# Editing an antibody Fv against a nuclear transport factor 2 family protein

The binder, an antibody Fv, covered several strands of a nuclear transport factor 2 family protein from Enterobacterales, along with adjoining loops and the end of the chain.

Target sequence: MNQSLAIPVKNFITATNNHDTKAYLAQFTSDAEITDWGHHYQGAKGLLDWNTTDNIGVNATMKVISVNAIERDGLSGQAVQINVKSDKFNGCGLIQFYLEGNLIRRIVIEP

Starting Fv: VH: QVQLQESGPGLVKPSQTLSLTCSFSGFSFSKDKVRIGWIRQPSGKGLEWLAYILSDGTTYYNPSLKSRLTISKDTSKNQVSLKITSVTAADTAVYFCARDTRFGIDYWGQGTLVTVSS VL: DIQMTQSTSSLSASVGDRVTITCRASQRINNNVAWYQQKPGKAVKLLIYYTSNLESGVPSRFSGSGSGTDYTLTISSLQQEDFATYFCQQSTYESSTFGQGTKLEIK

In silico complex, binder last:
């Protein structure tokens, strides 16, 4: 682990691993978005949709491998390498978390 | 079942633009977590990645060829197209359409030969 | 800007042999390395993704390993159908690079 997780990122991972959708949603700003391989999920509805099809809804669990600081479009955040086990995907992936205060403003998952 | 099929001109004269189309079926470009790309292989040589495109229109190009490449999509037709401008004999190759996922390129087209010759 | 080098272009082996094919990155990479099998007249086939994950339907005699700059594909007991050309690939979110290929031939 190259850096410690920011609180909302740690809480996101904990909520996912506990399959706790309420705690998952609590980690986001009201206007948060997820972009996953060019698919866009906006606001509370988008966050729930993605959670259902790609995260808690497919029984995802995450183990952190490494954490690195990133910055984009004036937002600071963390690129987190994660080993994921789920009904849909098993393997390593990179999730970029962009933060606003103590909340997640954007998640980006790219190839 | 996933299928990718390339179509192209077969023969192109030097300095012209090479246009290729990939028609795909068996998955949803707008809903599945995939990108579509082009890879070529000159005779007896290795594979060279050219470009890929995401469902939101984001494109990426091989930096050594970027000035000559354009990748585009027509989601309503389930097609992705590639143009290569100012072709030379060095562009003679088999051209593959490929579906890339976070699991790697899990489906490749059969490939289409394009020969650049006078 | 990352180059992948397969220093062995051709390799001879017999059925039953253990075979290792090596791929070297020009700089350290994040283990996003895949391996592909190519046979004449057949579609290219994904074997291994993200260094060591076996693609569904690929026989368990195939395995992958590596980190940093050095990555390997291993076939634990070579079968007749395994004679083919093998390519490594590294990917980033912006680009992709293949090795030159290693042709595995019957001895």

All structures and outcomes here were computed, and none was confirmed by experiment. Binder residues carry H: or L: for the heavy or light chain and are numbered sequentially along each, while target residues have no prefix. Each mutant was compared with the baseline, the best design up to that point.

1. H:R102S/L:Y50W replaced an arginine that paired with Asp36 and lay against Trp37, and a tyrosine that hydrogen-bonded to Gln81 and touched Cys92. The pair was predicted to be harmful. The mutant could not be placed reliably on the target, and neither edit could be blamed alone.

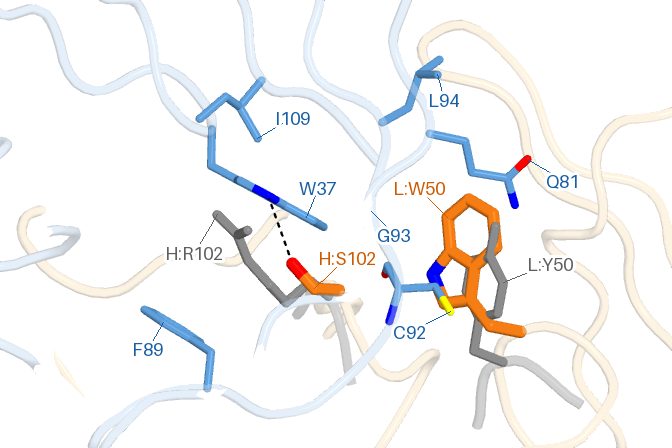
H:R102S/L:Y50W near Trp37, Gln81, Phe89 and Cys92, with old side chains in gray, new ones in orange and target residues in blue. Dashes in these pictures mark polar contacts in a single prediction; the text follows the consensus of the predictions, so the two can differ.

2. H:R102L changed only that CDR-H3 arginine, the partner of Asp36 and Trp37. It was predicted to be strongly deleterious. No dependable binding mode emerged, suggesting that a branched hydrocarbon could not stand in for a long side chain with a polar tip.

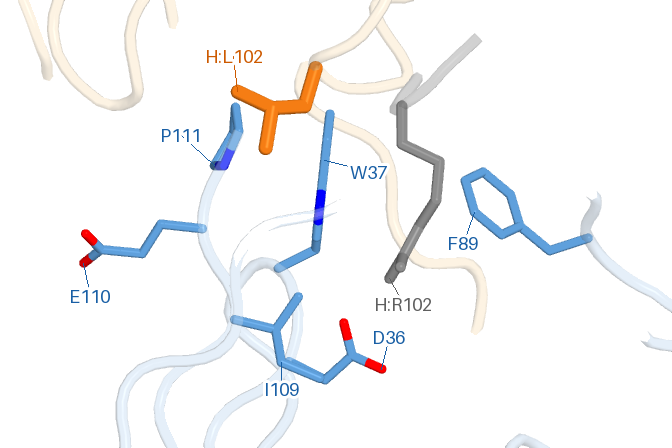
H:R102L laid onto the baseline pose, near Asp36, Trp37 and Phe89.

3. H:S55Q/L:N30F enlarged a CDR-H2 serine that grazed Gly38 and His39 and a CDR-L1 asparagine that hardly reached Gln81. Predicted to be beneficial, both edits entered the baseline. H:Gln55 hydrogen-bonded to the Gly38 backbone and rested on His39, while L:Phe30 met Ile65 and Gln81. Greater reach probably helped, though the credit could not be divided.

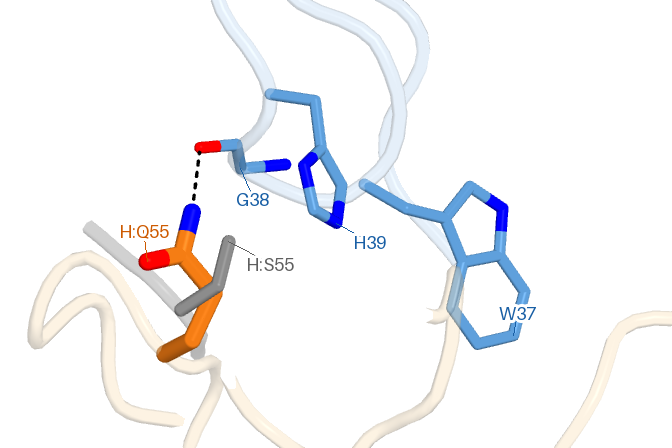
H:S55Q beside Trp37, Gly38 and His39.

4. H:L54F put an aromatic ring where a CDR-H2 leucine touched Trp37 and Pro111. The edit was predicted to be harmful. Phenylalanine kept only Trp37, H:Tyr60 also lost Pro111, and light-chain contacts shifted, so fitting the ring may have disturbed this baseline's seating.

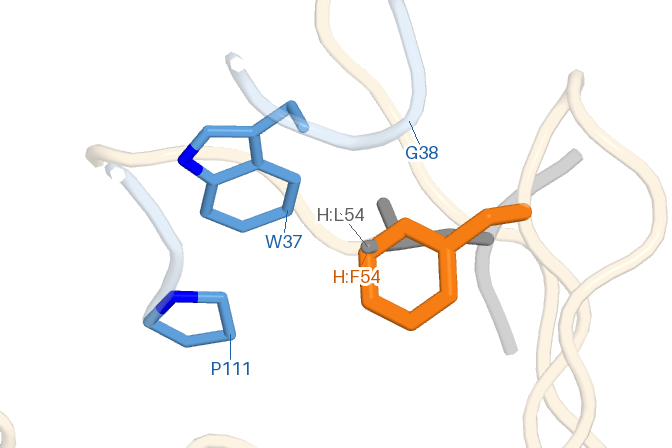
H:L54F with Trp37, Gly38 and Pro111.

5. H:R35I/H:Y60T shortened an arginine lying against Trp37 and Pro111 and a tyrosine that also touched Pro111. Together they were predicted to be very harmful. The complex became uncertain, perhaps because short, branched side chains could not span the gap to the target.

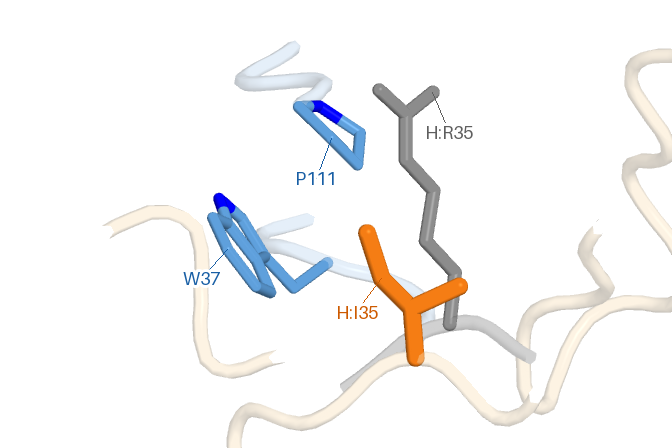
H:R35I with Trp37 and Pro111.

6. H:D32R reversed the charge of a CDR-H1 residue whose backbone hydrogen-bonded to His39. The predicted effect was deleterious. That bond survived, and although H:Tyr60 lost Pro111, the contacts offered no clear explanation.

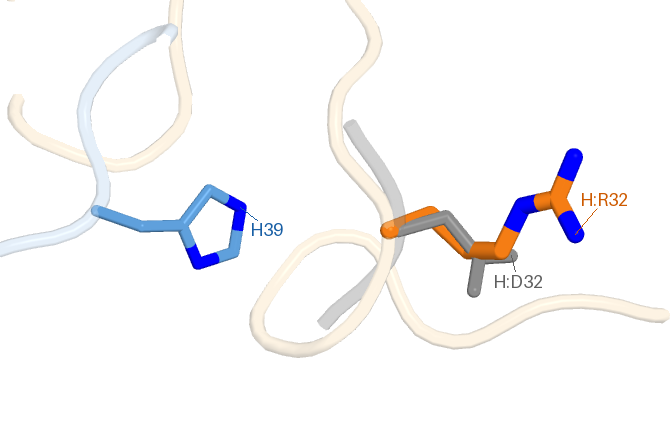
H:D32R beside His39.

7. L:E94G removed the side chain of a CDR-L3 glutamate that had no lasting contact with the target. It was predicted to be helpful and was carried forward. L:Gly94 formed a main-chain hydrogen bond with Pro111, while L:Tyr93 gave up its packing against Glu110 and Pro111. Being small, flexible and uncharged probably let glycine approach the target's acidic end.

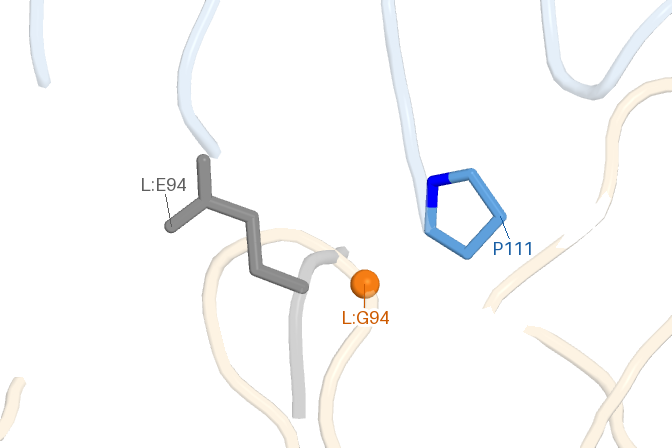
L:E94G near Pro111, with the earlier binder laid onto the new pose.

8. H:D56L/H:F103I altered an aspartate that touched Gly38 and hydrogen-bonded to His40, and a phenylalanine resting on Phe89. This mutant was predicted to be strongly deleterious. H:Leu56 touched Gly38 and His40 without the bond, H:Ile103 found no steady partner, and H:Gln55 lost its hold on Gly38 and His39. Either the polar or the aromatic loss could have been responsible.

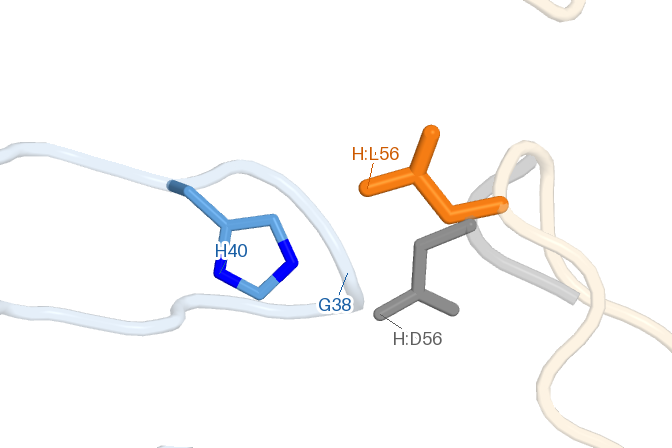
H:D56L beside Gly38 and His40.

9. H:L54K/L:Y50F put a charge in place of the leucine on Trp37 and Pro111, and took the hydroxyl from a tyrosine that lay along Asn90 to Cys92 and bonded to the Cys92 backbone. The combination was predicted to be very harmful. No reliable complex resulted, plausibly through a buried charge, a missing hydrogen bond or both.

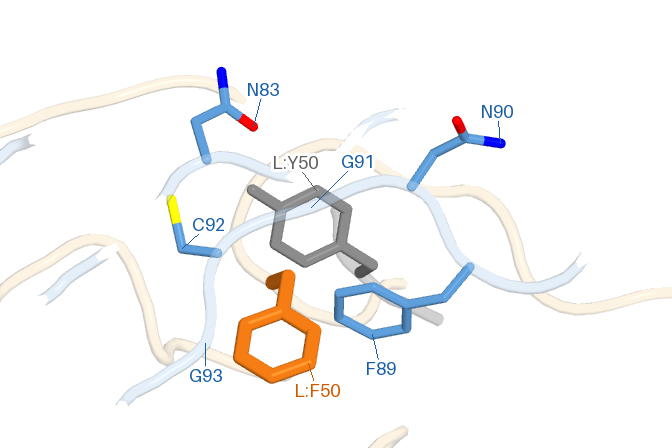
L:Y50F near Asn90, Gly91, Cys92 and Gly93.

10. H:Q55S/L:F30N restored two starting residues, replacing the glutamine on Gly38 and His39 and the phenylalanine on Ile65, Gln81 and Cys92. The reversal was predicted to be harmful. Both smaller residues only brushed the target, again suggesting that reach mattered at one or both sites.

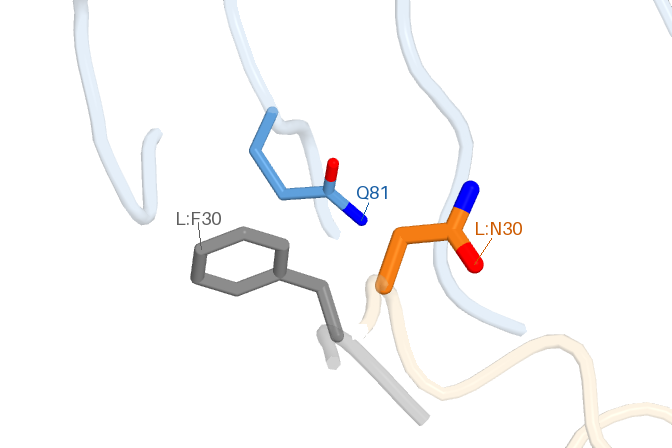
L:F30N near Gln81, with the earlier binder laid onto the new pose.

11. H:S30D/H:R102Q changed a serine that skimmed His39 and the arginine that by now paired with Asp54, touched Phe89 and sat near the like-charged Lys88. The result was predicted to be neutral, and the baseline stayed. H:Gln102 kept the Phe89 contact, so a long polar side chain seemed to suffice without a salt bridge, unless the other edit masked a cost.

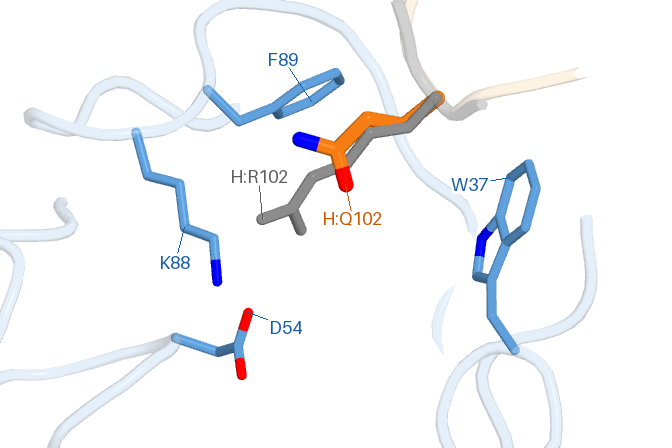
H:R102Q among Trp37, Asp54, Lys88 and Phe89.

12. L:G94D placed an acid where glycine made its main-chain bond with Pro111. This was predicted to be deleterious. The bond vanished, and aspartate, like the original glutamate, made no stable contact. Bulk, negative charge or reduced backbone freedom could each explain this.

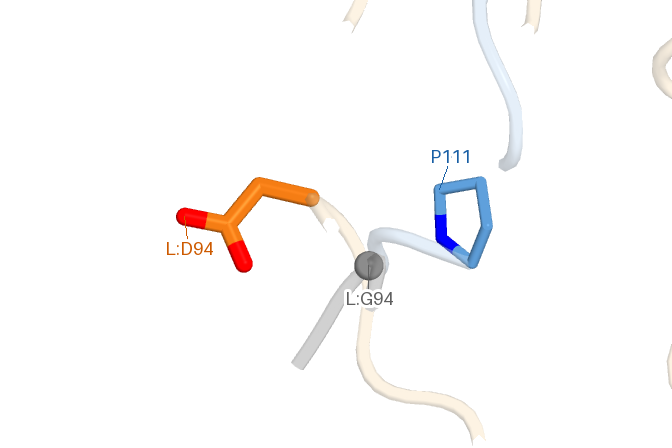
L:G94D beside Pro111.

13. H:L54F again replaced the leucine on Trp37 and Pro111, now in a baseline carrying L:Gly94. Here it was predicted to be beneficial and was kept. The ring lay against Trp37 and Gly38, H:Asp56 added packing with His40, and H:Tyr60 gained a hydrogen bond to Arg72. Only L:E94G separated this design from mutant 4, so the glycine probably allowed a seating that suited the ring.

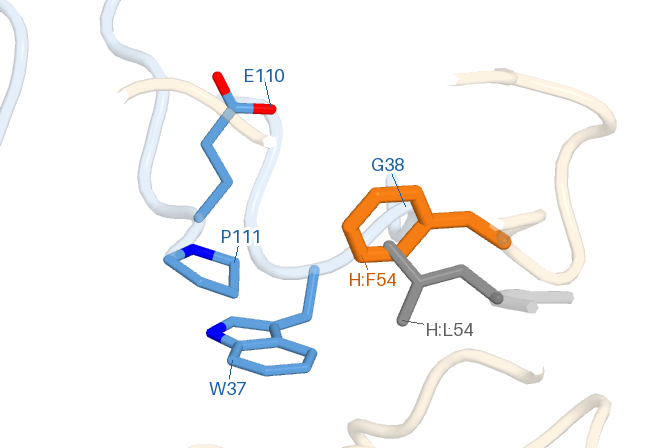
H:L54F with Trp37, Gly38, Glu110 and Pro111.

14. H:Y60W enlarged the CDR-H2 tyrosine that hydrogen-bonded to Arg72 and Glu110. Tryptophan was predicted to be very harmful. The Fv had no trustworthy placement, possibly because the larger ring lacked both room and the hydroxyl suited to those charged partners.

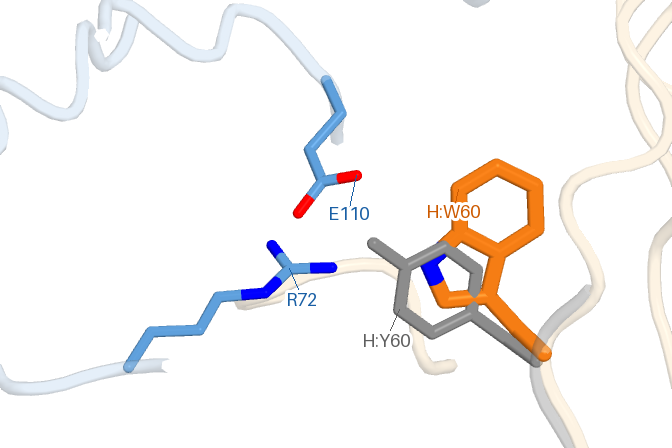
H:Y60W laid onto the baseline pose, near Arg72 and Glu110.

15. H:D100Y swapped a CDR-H3 aspartate, in only faint contact with Trp37 and Pro111, for tyrosine. The predicted effect was strongly deleterious. The binding mode was left unresolved; the ring may have crowded the interface, or the acid may have supported the loop's shape.

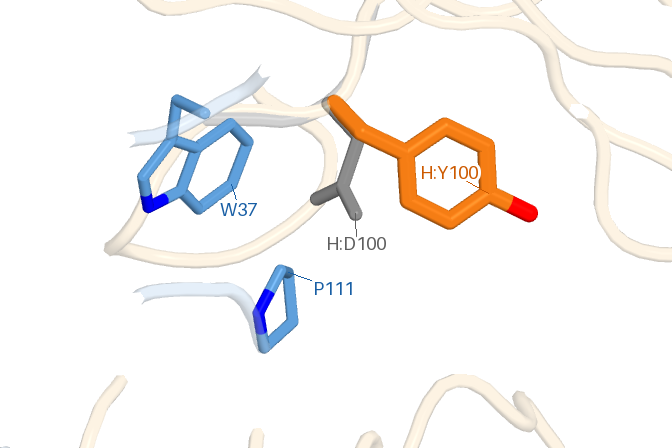
H:D100Y laid onto the baseline pose, near Trp37 and Pro111.

16. H:D100E lengthened the same aspartate, at the fringe of Trp37 and Pro111, by one carbon. It was predicted to be harmless but brought no gain and was not kept. Glutamate reached Trp37, and preserving the acid with little added bulk probably made it tolerable.

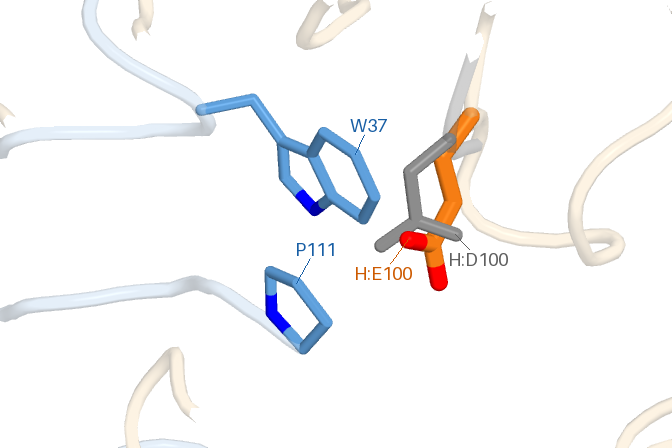
H:D100E with Trp37 and Pro111.

17. H:D32S removed the charge from the residue whose backbone bonded to His39. This edit was predicted to be neutral, leaving the baseline unchanged. The bond persisted, and H:Arg102 paired with Asp36. The acid thus seemed dispensable, and arginine's earlier cost more likely came from its size or positive charge.

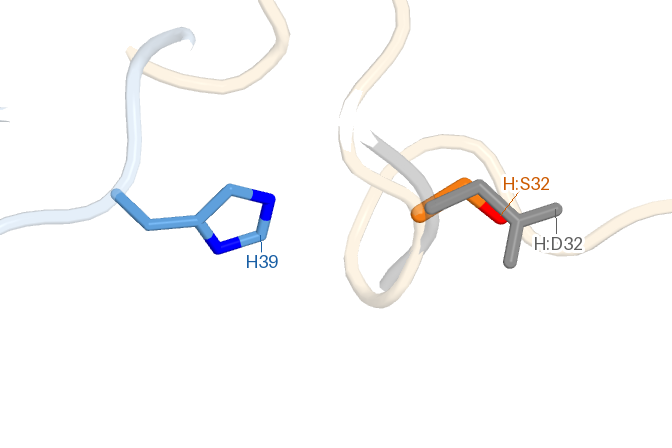
H:D32S beside His39.

18. H:R102L replaced the arginine once more, at a stage when it lay against Trp37 and Phe89 without a salt bridge. Leucine was again predicted to be very harmful and gave no credible complex. Set beside the tolerated glutamine, this pointed to length and polarity mattering more than charge.

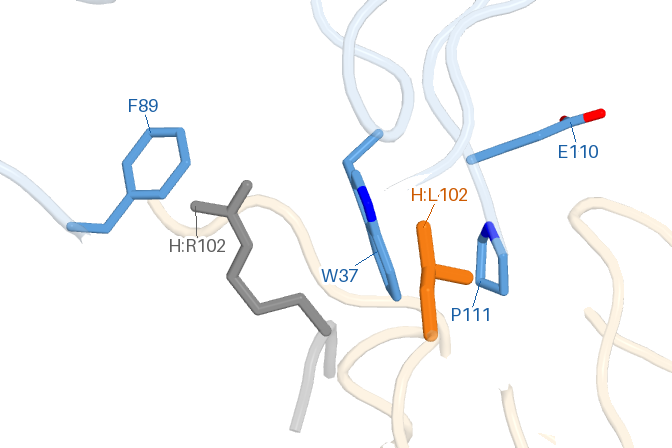
H:R102L laid onto the baseline pose, near Trp37, Phe89, Glu110 and Pro111.

The best design overall was mutant 13, which carried H:L54F/H:S55Q/L:N30F/L:E94G. Its interface was modelled with confidence and was predicted to be far better than the starting one.

Final Fv: VH: QVQLQESGPGLVKPSQTLSLTCSFSGFSFSKDKVRIGWIRQPSGKGLEWLAYIFQDGTTYYNPSLKSRLTISKDTSKNQVSLKITSVTAADTAVYFCARDTRFGIDYWGQGTLVTVSS VL: DIQMTQSTSSLSASVGDRVTITCRASQRIFNNVAWYQQKPGKAVKLLIYYTSNLESGVPSRFSGSGSGTDYTLTISSLQQEDFATYFCQQSTYGSSTFGQGTKLEIK

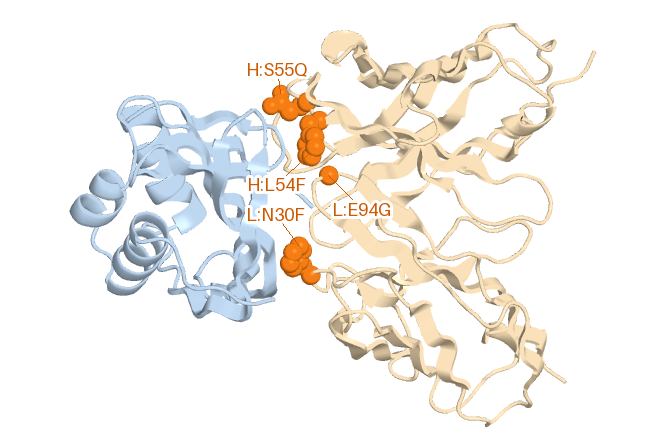
The whole final complex, with the target in pale blue, the binder in pale orange and side chains that differ from the start as orange spheres.

The predictions favored a heavy chain wrapped around the target's Trp37 to His40 stretch. H:Lys33, H:Arg35, H:Phe54 and H:Arg102 surrounded Trp37, with the lysine also pairing with Asp36 and Asp54, while polar H:Gln55 and H:Asp56 bonded to Gly38 and His40. At the target's end, they favored H:Tyr60 bonding to Glu110 and nearby Arg72, and a glycine at L:94 that joined L:Tyr93 in main-chain bonds to Pro111. Phenylalanine at H:54 helped only with that glycine present. The aromatic L:Phe30, L:Tyr50 and L:Tyr93 covered the strands around Gln81, Cys92 and Leu94, although L:Phe30 was only ever judged together with H:Gln55.

The predictions also favored a long polar side chain at H:102 and accepted either acid at H:100. They disfavored leucine at H:102, tyrosine at H:100, tryptophan at H:60, arginine at H:32 and acids at L:94. On the weaker evidence of paired edits, they also argued against lysine at H:54 and against replacing H:Arg35, H:Asp56, H:Phe103 or L:Tyr50.